Interviewer: The target is a ParE-like toxin domain-containing protein from Verrucomicrobiota: MTIPSSGTQEFWQLYRALPLPVRMLARKNYALWSANAFHPSLHFKSIGKPNWSVRVGDHYRAVGKFTGDSFLWQWIGTHEDYNKRF

The starting nanobody, numbered sequentially along its chain: QVQLVESGGGLVQAGGSLRLSCAASGRTDGILFMGWFRQAPGKEREFVAVVSWSDGSTDYAHSVKGRFTISRDNAKNTVYLQMNSLKPEDTAVYYCAVIAYDEFGYAERYWGQGTQVTVSS

Predicted starting complex, target first:
Amino acid sequence: MTIPSSGTQEFWQLYRALPLPVRMLARKNYALWSANAFHPSLHFKSIGKPNWSVRVGDHYRAVGKFTGDSFLWQWIGTHEDYNKRF
Amino acid sequence: QVQLVESGGGLVQAGGSLRLSCAASGRTDGILFMGWFRQAPGKEREFVAVVSWSDGSTDYAHSVKGRFTISRDNAKNTVYLQMNSLKPEDTAVYYCAVIAYDEFGYAERYWGQGTQVTVSS
């Protein structure tokens, strides 16, 4: 099962600013999420309207929201910044 | 609000089969996904199976692939879980879950009350 998704301009700016190893991990986790968004390692969950989050390793998070039948990635960053913002 | 009612749980011997049902009622016009999670005593709730409401595509936890089948009846807003070749480790409370848009246009996850499945060896 594949959930169609895209990223906002801000999401891609934040993604491109990540260290290369983290960008590689984010792409791996996106592949898992694309194949099965409910894969247990992702911890895909609602974190307060409208936001849904996944883990990108222990130290990073990505956040987005559902739009129609698709998903819009809006933010990616450290777990510390995630805790401050969300 | 969407409301979920599970049925079909019970006691069964290892190797046996059960069929769970979950009917959604109330606000059902924004359903995105319906599926099943389970929780064994002392464990976290874990994903079992899901079906997309738009195209009928499915996914399964690795531990149940080939043994469990999720299906849907969109007209009845109902999802089914056919559980075959049951093992004692399948013993858990099974929760129906739905991801659906609320009245304000936000997608949320809603849970049913759960139904006990006990597989004896």

Designer: All structures and binding effects here are predictions; none of these binders has been made or tested.

Interviewer: The first trial combines S52G in CDR2 with Y106T in CDR3. What happens?

Designer: The modelled interface deteriorates sharply, with no reliable placement of the binder. In the parent, Ser52 touches the target's Met1, and Tyr106 lies against its Lys49 and Pro50. Both side chains shrink, so neither can be blamed alone.

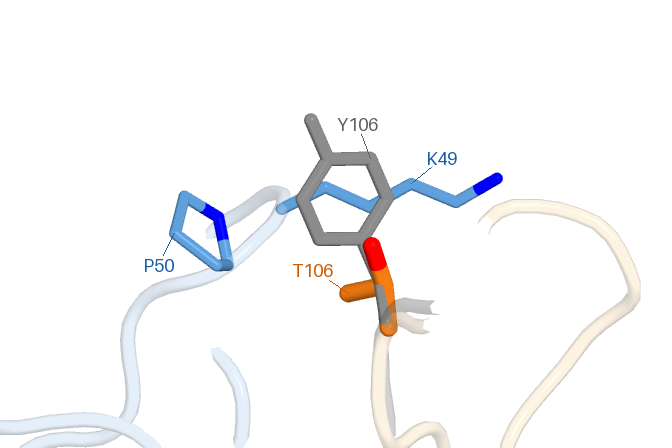
Y106T near Lys49 and Pro50, with the old side chain gray, the new one orange and target residues blue. The close-ups each come from a single predicted structure, whose polar contacts are dashed; the text counts only contacts that most of the models share.

Interviewer: What about R109F, in CDR3?

Designer: It is predicted to bind more weakly. Arg109 rests on the target's Trp52 and hydrogen-bonds to its Phe44 backbone. Phenylalanine keeps the tryptophan contact but cannot form that bond, which may explain the loss.

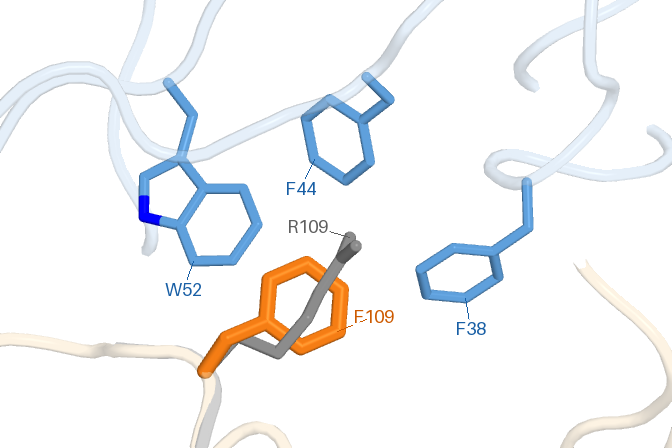
R109F with the target's Phe38, Phe44 and Trp52.

Interviewer: And Y106R on its own?

Designer: That is expected to be a much weaker binder, and its position on the target becomes uncertain. It probably hurts to replace the ring lying on the target's Lys49 and Pro50 with a flexible, positive chain beside that lysine.

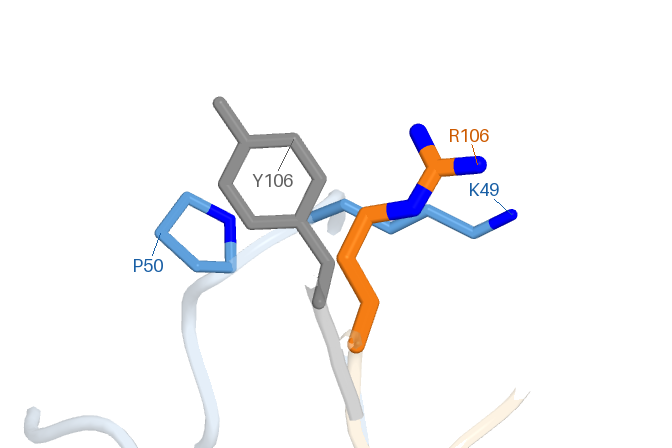
Y106R with the target's Lys49 and Pro50.

Interviewer: How do Y106H and R109M fare together?

Designer: The modelled interface deteriorates. His106 still covers the target's Lys49 and Pro50, and Met109 still meets its Trp52. However, the bond to the target's Phe44 goes, as does the binder's Ser52 contact with Met1. Either mutation could be responsible.

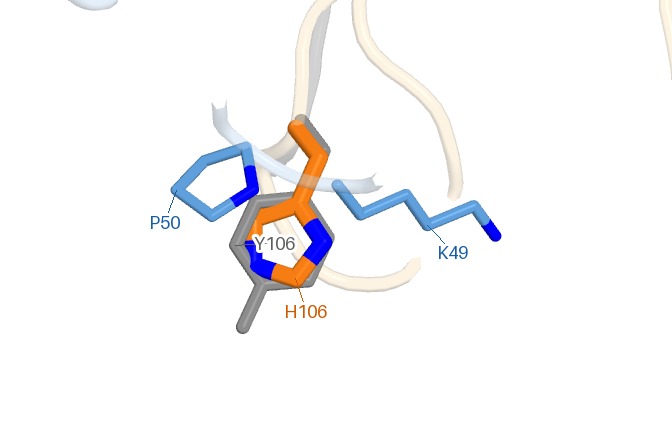
Y106H with the target's Lys49 and Pro50.

Interviewer: What does F33L do in CDR1?

Designer: Predicted binding is about unchanged, and the parent stays. Phe33 touches the target's Met1, Ile3 and Phe66, whereas leucine touches Ile3 and Phe38. The binder's Asp59 shifts its hydrogen bond from Met1 to Asn36, and Tyr101 loses its bond to Thr67. New framework contacts with the target's Phe38 and Asn36 may offset the losses.

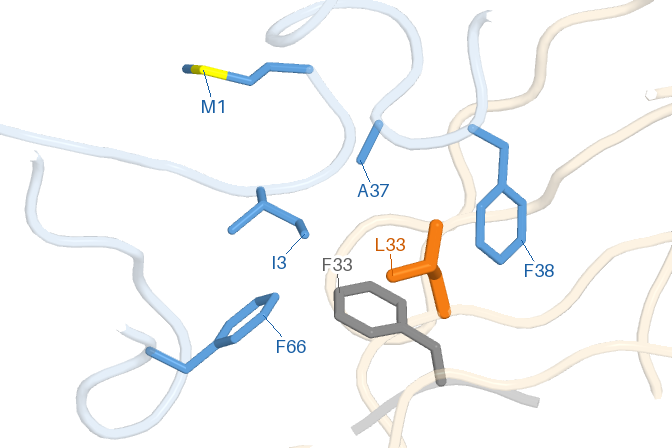
F33L with the target's Met1, Ile3, Ala37, Phe38 and Phe66.

Interviewer: And L32I with F33I, in the same loop?

Designer: This pair is predicted to bind far more weakly. Ile32 keeps leucine's contact with the target's Phe66, and Ile33 reaches Ile3 and Phe38, just as Leu33 does. The contacts don't explain the drop. Two side chains that branch next to the backbone may strain the loop.

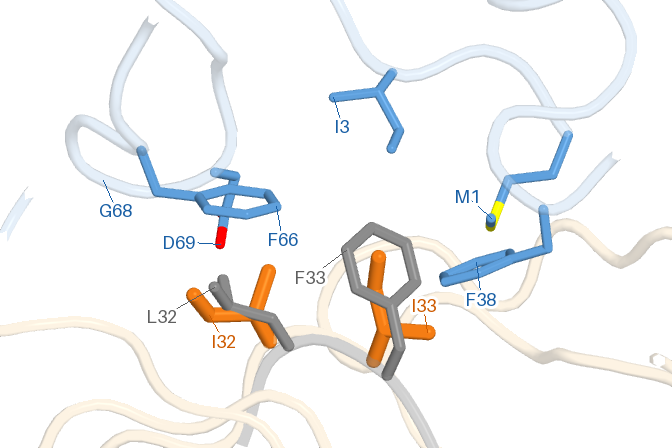
L32I and F33I with the target's Met1, Ile3, Phe38, Phe66, Gly68 and Asp69.

Interviewer: Suppose D59N in CDR2 is paired with R109F.

Designer: The modelled interface improves, and this becomes the parent. Neutral Asn59 keeps aspartate's contacts with the target's Met1 and Asn36, but hydrogen-bonds to the backbone of helix residue Ala35 instead of Met1. Its amide can donate to a carbonyl, which a charged aspartate cannot. Phe109 gives up the Phe44 bond and touches the target's Phe38 and Trp52. Since R109F alone is unfavorable, D59N appears to drive the gain, perhaps only in this combination.

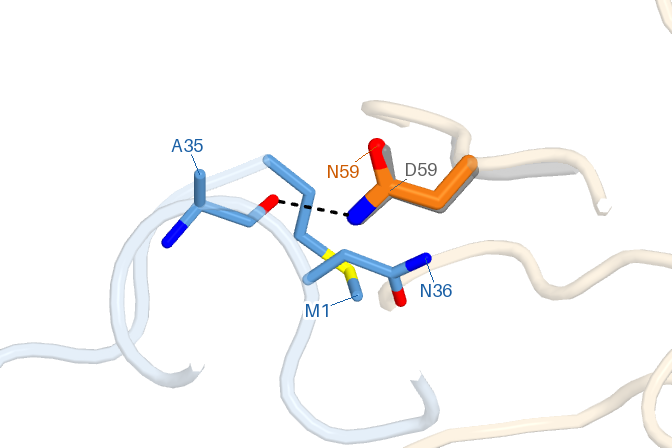
D59N with the target's Met1, Ala35 and Asn36.

Interviewer: What does S52K do on that parent?

Designer: It is predicted to bind more tightly and is carried forward. Like serine, Lys52 touches the target's Met1, but it also hydrogen-bonds to the Thr2 backbone. The longer side chain seems to engage the target's N-terminal segment more fully.

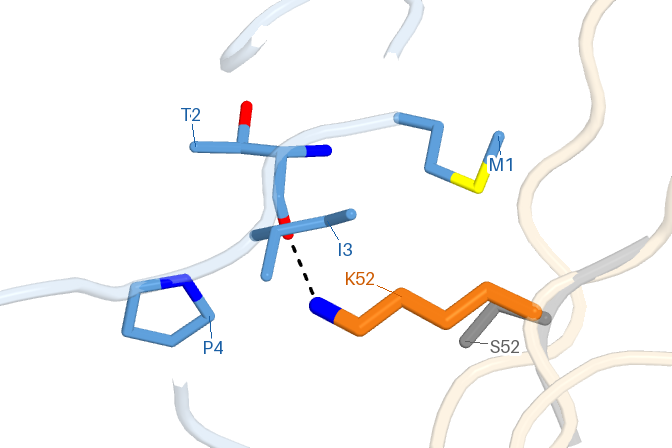
S52K with the target's Met1, Thr2, Ile3 and Pro4.

Interviewer: And K52R?

Designer: Expected binding stays about level, so lysine remains. Arginine keeps the Met1 and Thr2 interactions, reaches the target's Pro4 and bonds to its Asp69 backbone, while the binder's Asn59 slips off Met1. Extra contacts need not add up to a benefit.

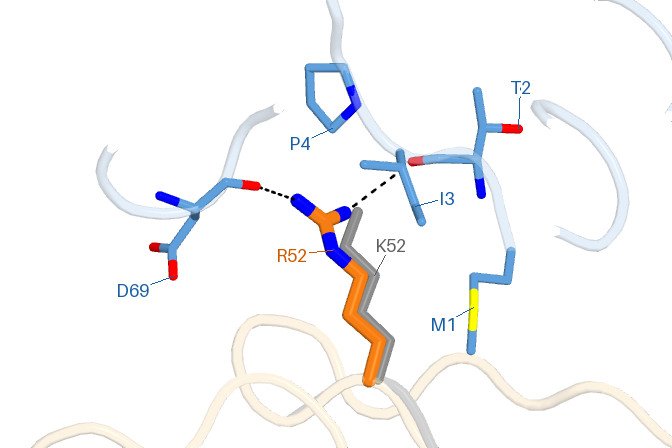
K52R with the target's Met1, Thr2, Ile3, Pro4 and Asp69.

Interviewer: What comes of I99P with Y101D, in CDR3?

Designer: The modelled interface deteriorates severely, leaving no dependable binding arrangement. In the parent, Ile99 sits against the target's Phe38 and Trp52. Tyr101 covers its Phe66 and Gly68 and bonds to the backbone of Thr67 and Gly68. Proline may distort the loop, and aspartate puts a charge where a ring fits, but their effects can't be separated.

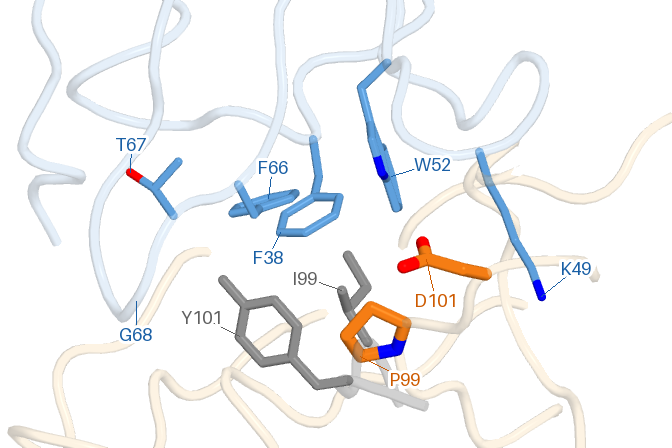
I99P and Y101D laid onto the parent's pose, with the target's Phe38, Lys49, Trp52, Phe66, Thr67 and Gly68.

Interviewer: How about E108D, further along CDR3?

Designer: There is no clear change in predicted binding, and the parent keeps glutamate. Both acids hydrogen-bond to the target's Ser46 and touch its Lys49, so the shorter one apparently reaches far enough.

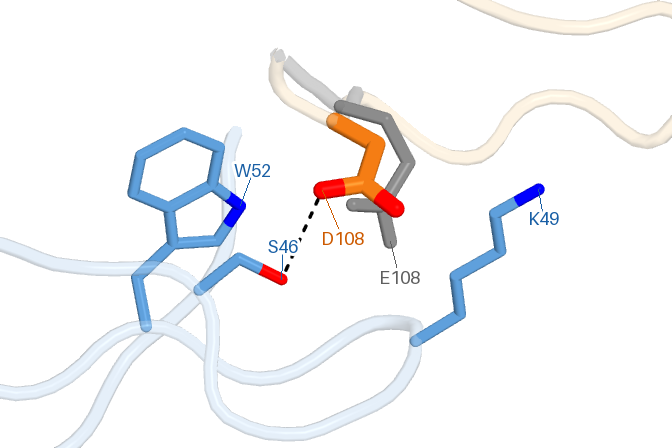
E108D with the target's Ser46, Lys49 and Trp52.

Interviewer: What about L32Q and F33D in CDR1?

Designer: The result is expected to be a far weaker binder, with no trustworthy fit to the target. In this parent, Leu32 touches the target's Phe66, and Phe33 meets Met1, Ile3, Phe38 and Phe66. That hydrophobic patch probably cannot repay the cost of taking polar and charged groups out of water, though each mutation's share is unknown.

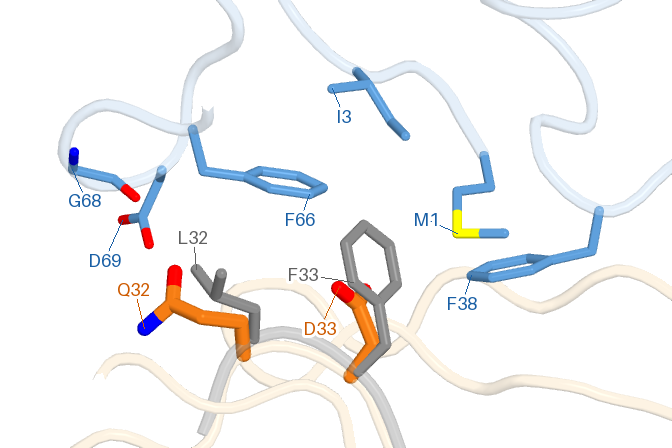
L32Q and F33D laid onto the parent's pose, with the target's Met1, Ile3, Phe38, Phe66, Gly68 and Asp69.

Interviewer: Back in CDR2, what does K52L do?

Designer: It is predicted to bind more tightly and becomes the parent. Leucine gives up the bond to the target's Thr2 but nestles against Met1 and Ile3, suggesting that nonpolar character suits this spot. The binder's Phe33 leaves Met1, while its Ser54 gains a contact with Asp69, and its framework residues Phe37 and Phe47 pick up Phe38 and Asn36, respectively.

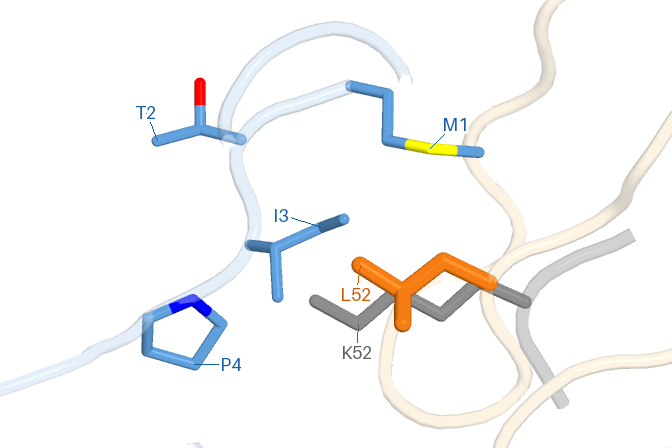
K52L with the target's Met1, Thr2, Ile3 and Pro4.

Interviewer: And Y101L, in CDR3?

Designer: The modelled interface deteriorates greatly. Leucine touches only the target's Gly68, losing the Phe66 contact and the backbone bonds to Thr67 and Gly68. The recently gained contacts of the binder's Phe37 and Ser54 disappear too. Tyrosine's combination of ring and hydroxyl seems to matter here.

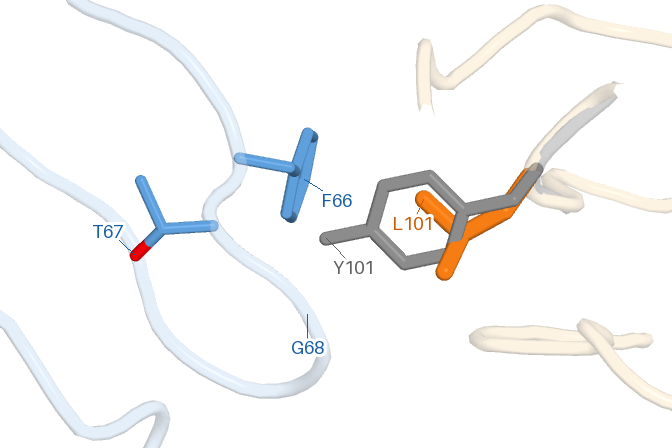
Y101L with the target's Phe66, Thr67 and Gly68.

Interviewer: What about A107I, in the same loop?

Designer: It is predicted to bind much more weakly, with no convincing docked structure. Ala107 touches the target's Phe66, and its backbone hydrogen-bonds to Trp52. Both partners are strand residues, and the close approach probably leaves no room for a branched side chain.

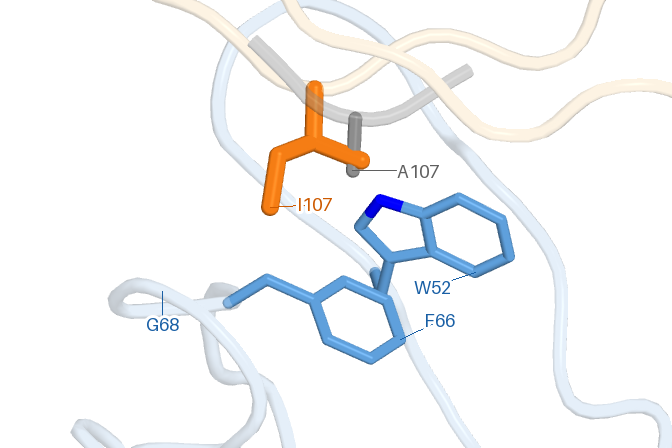
A107I with the target's Trp52, Phe66 and Gly68.

Interviewer: How does N59T compare, in CDR2?

Designer: The modelled interface holds roughly steady, and asparagine stays. Threonine still touches the target's Met1 and Asn36, but the Ala35 bond goes, as does the binder's Phe47 contact with Asn36. That bond therefore looks dispensable, and the earlier gain may owe more to removing aspartate's charge.

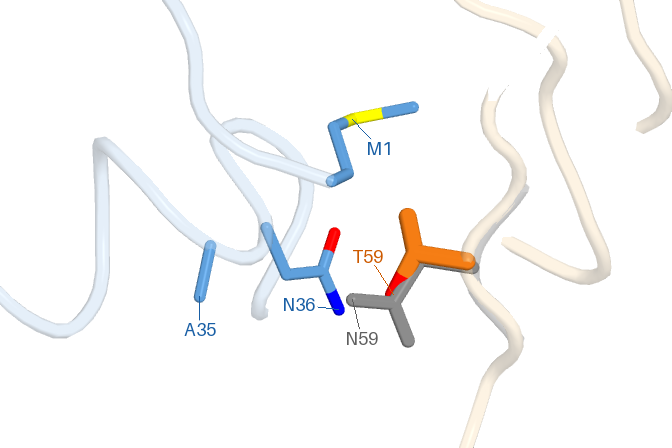
N59T with the target's Met1, Ala35 and Asn36.

Interviewer: And L52V?

Designer: It is expected to bind about as well, so leucine is retained. Valine only grazes the target's Met1, Thr2 and Ile3, and the binder's Val50, Ser57 and Asn59 stop packing against Met1. New interactions may compensate: Ser57 bonds to the Met1 backbone, and Ile99 reaches the target's Phe66. Close packing at position 52 doesn't seem essential.

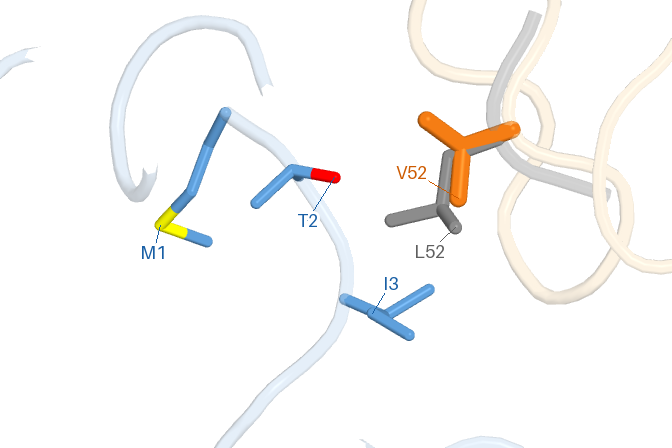
L52V with the target's Met1, Thr2 and Ile3.

Interviewer: What happens with F109D, in CDR3?

Designer: Predicted binding is much the same, and the parent keeps phenylalanine. Aspartate loses the target's Phe38 but still touches Trp52. Tolerance of so different a side chain suggests that the ring contributes little.

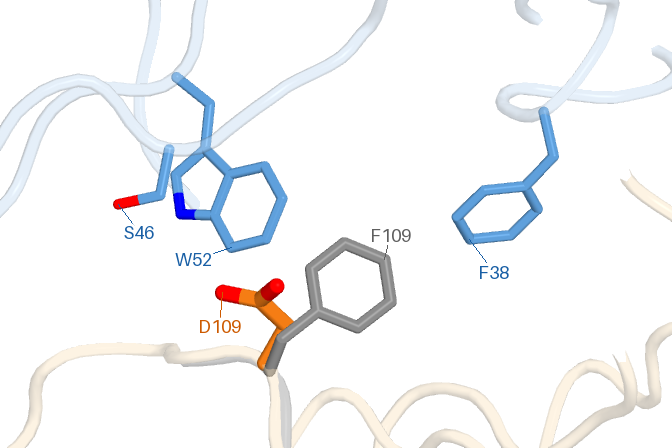
F109D with the target's Phe38, Ser46 and Trp52.

Interviewer: And S57D, in CDR2?

Designer: That is expected to be a weaker binder, so serine stays. Aspartate keeps the contact with the target's Met1 and adds a bond to its backbone. The binder's Phe33 regains Met1, while Phe47 loses Asn36. These contacts don't readily explain the decline, though partly burying a charge could be costly.

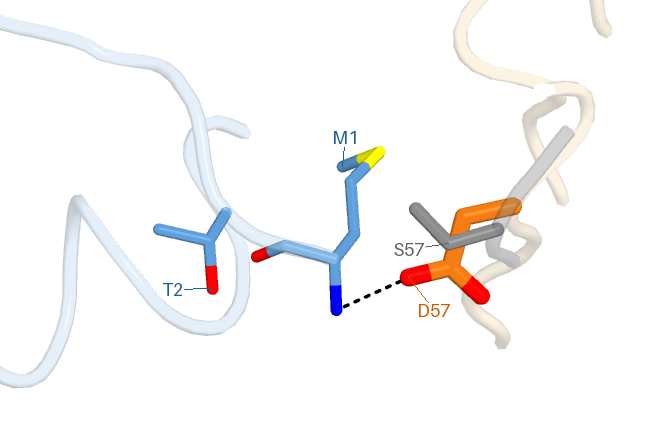
S57D with the target's Met1 and Thr2.

Interviewer: Which design comes out best overall?

Designer: The one carrying S52L, D59N and R109F. It is predicted to bind far more tightly than the starting nanobody, and its interface is modelled with confidence.

Its sequence is: QVQLVESGGGLVQAGGSLRLSCAASGRTDGILFMGWFRQAPGKEREFVAVVLWSDGSTNYAHSVKGRFTISRDNAKNTVYLQMNSLKPEDTAVYYCAVIAYDEFGYAEFYWGQGTQVTVSS

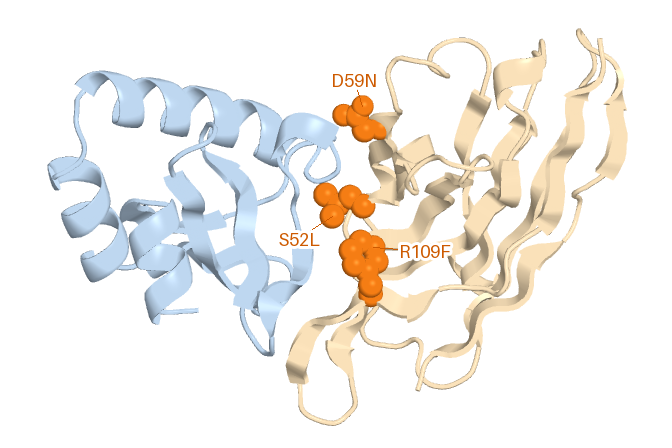
The final complex, with the target pale blue, the binder pale orange and side chains that differ from the start as orange spheres.

Interviewer: So what does this target want from a binder?

Designer: The predictions favor nonpolar cover for the target's Met1, Ile3, Phe38, Trp52 and Phe66. The binder supplies it through Leu32, Phe33 and Ile99, helped by Val50 and the framework's Phe37 and Phe47. Leucine also serves at position 33.

In CDR3, they favor Tyr101 for its ring and hydrogen bonding, a small residue at 107, and a ring at 106 against the target's Lys49 and Pro50. Asp102 forms a salt bridge with that lysine, though no trial probes it. Either acid works at 108, and 109 accepts phenylalanine or aspartate in the improved design.

Around the target's N-terminus, they favor uncharged side chains: leucine or valine at 52, serine at 57, and asparagine or threonine at 59.

They disfavor aspartate at 57, leucine at 101, arginine at 106 and bulk at 107. The same goes for paired isoleucines or polar replacements at 32 and 33, and for proline at 99 combined with aspartate at 101. An added hydrogen bond alone is no guarantee of tighter predicted binding.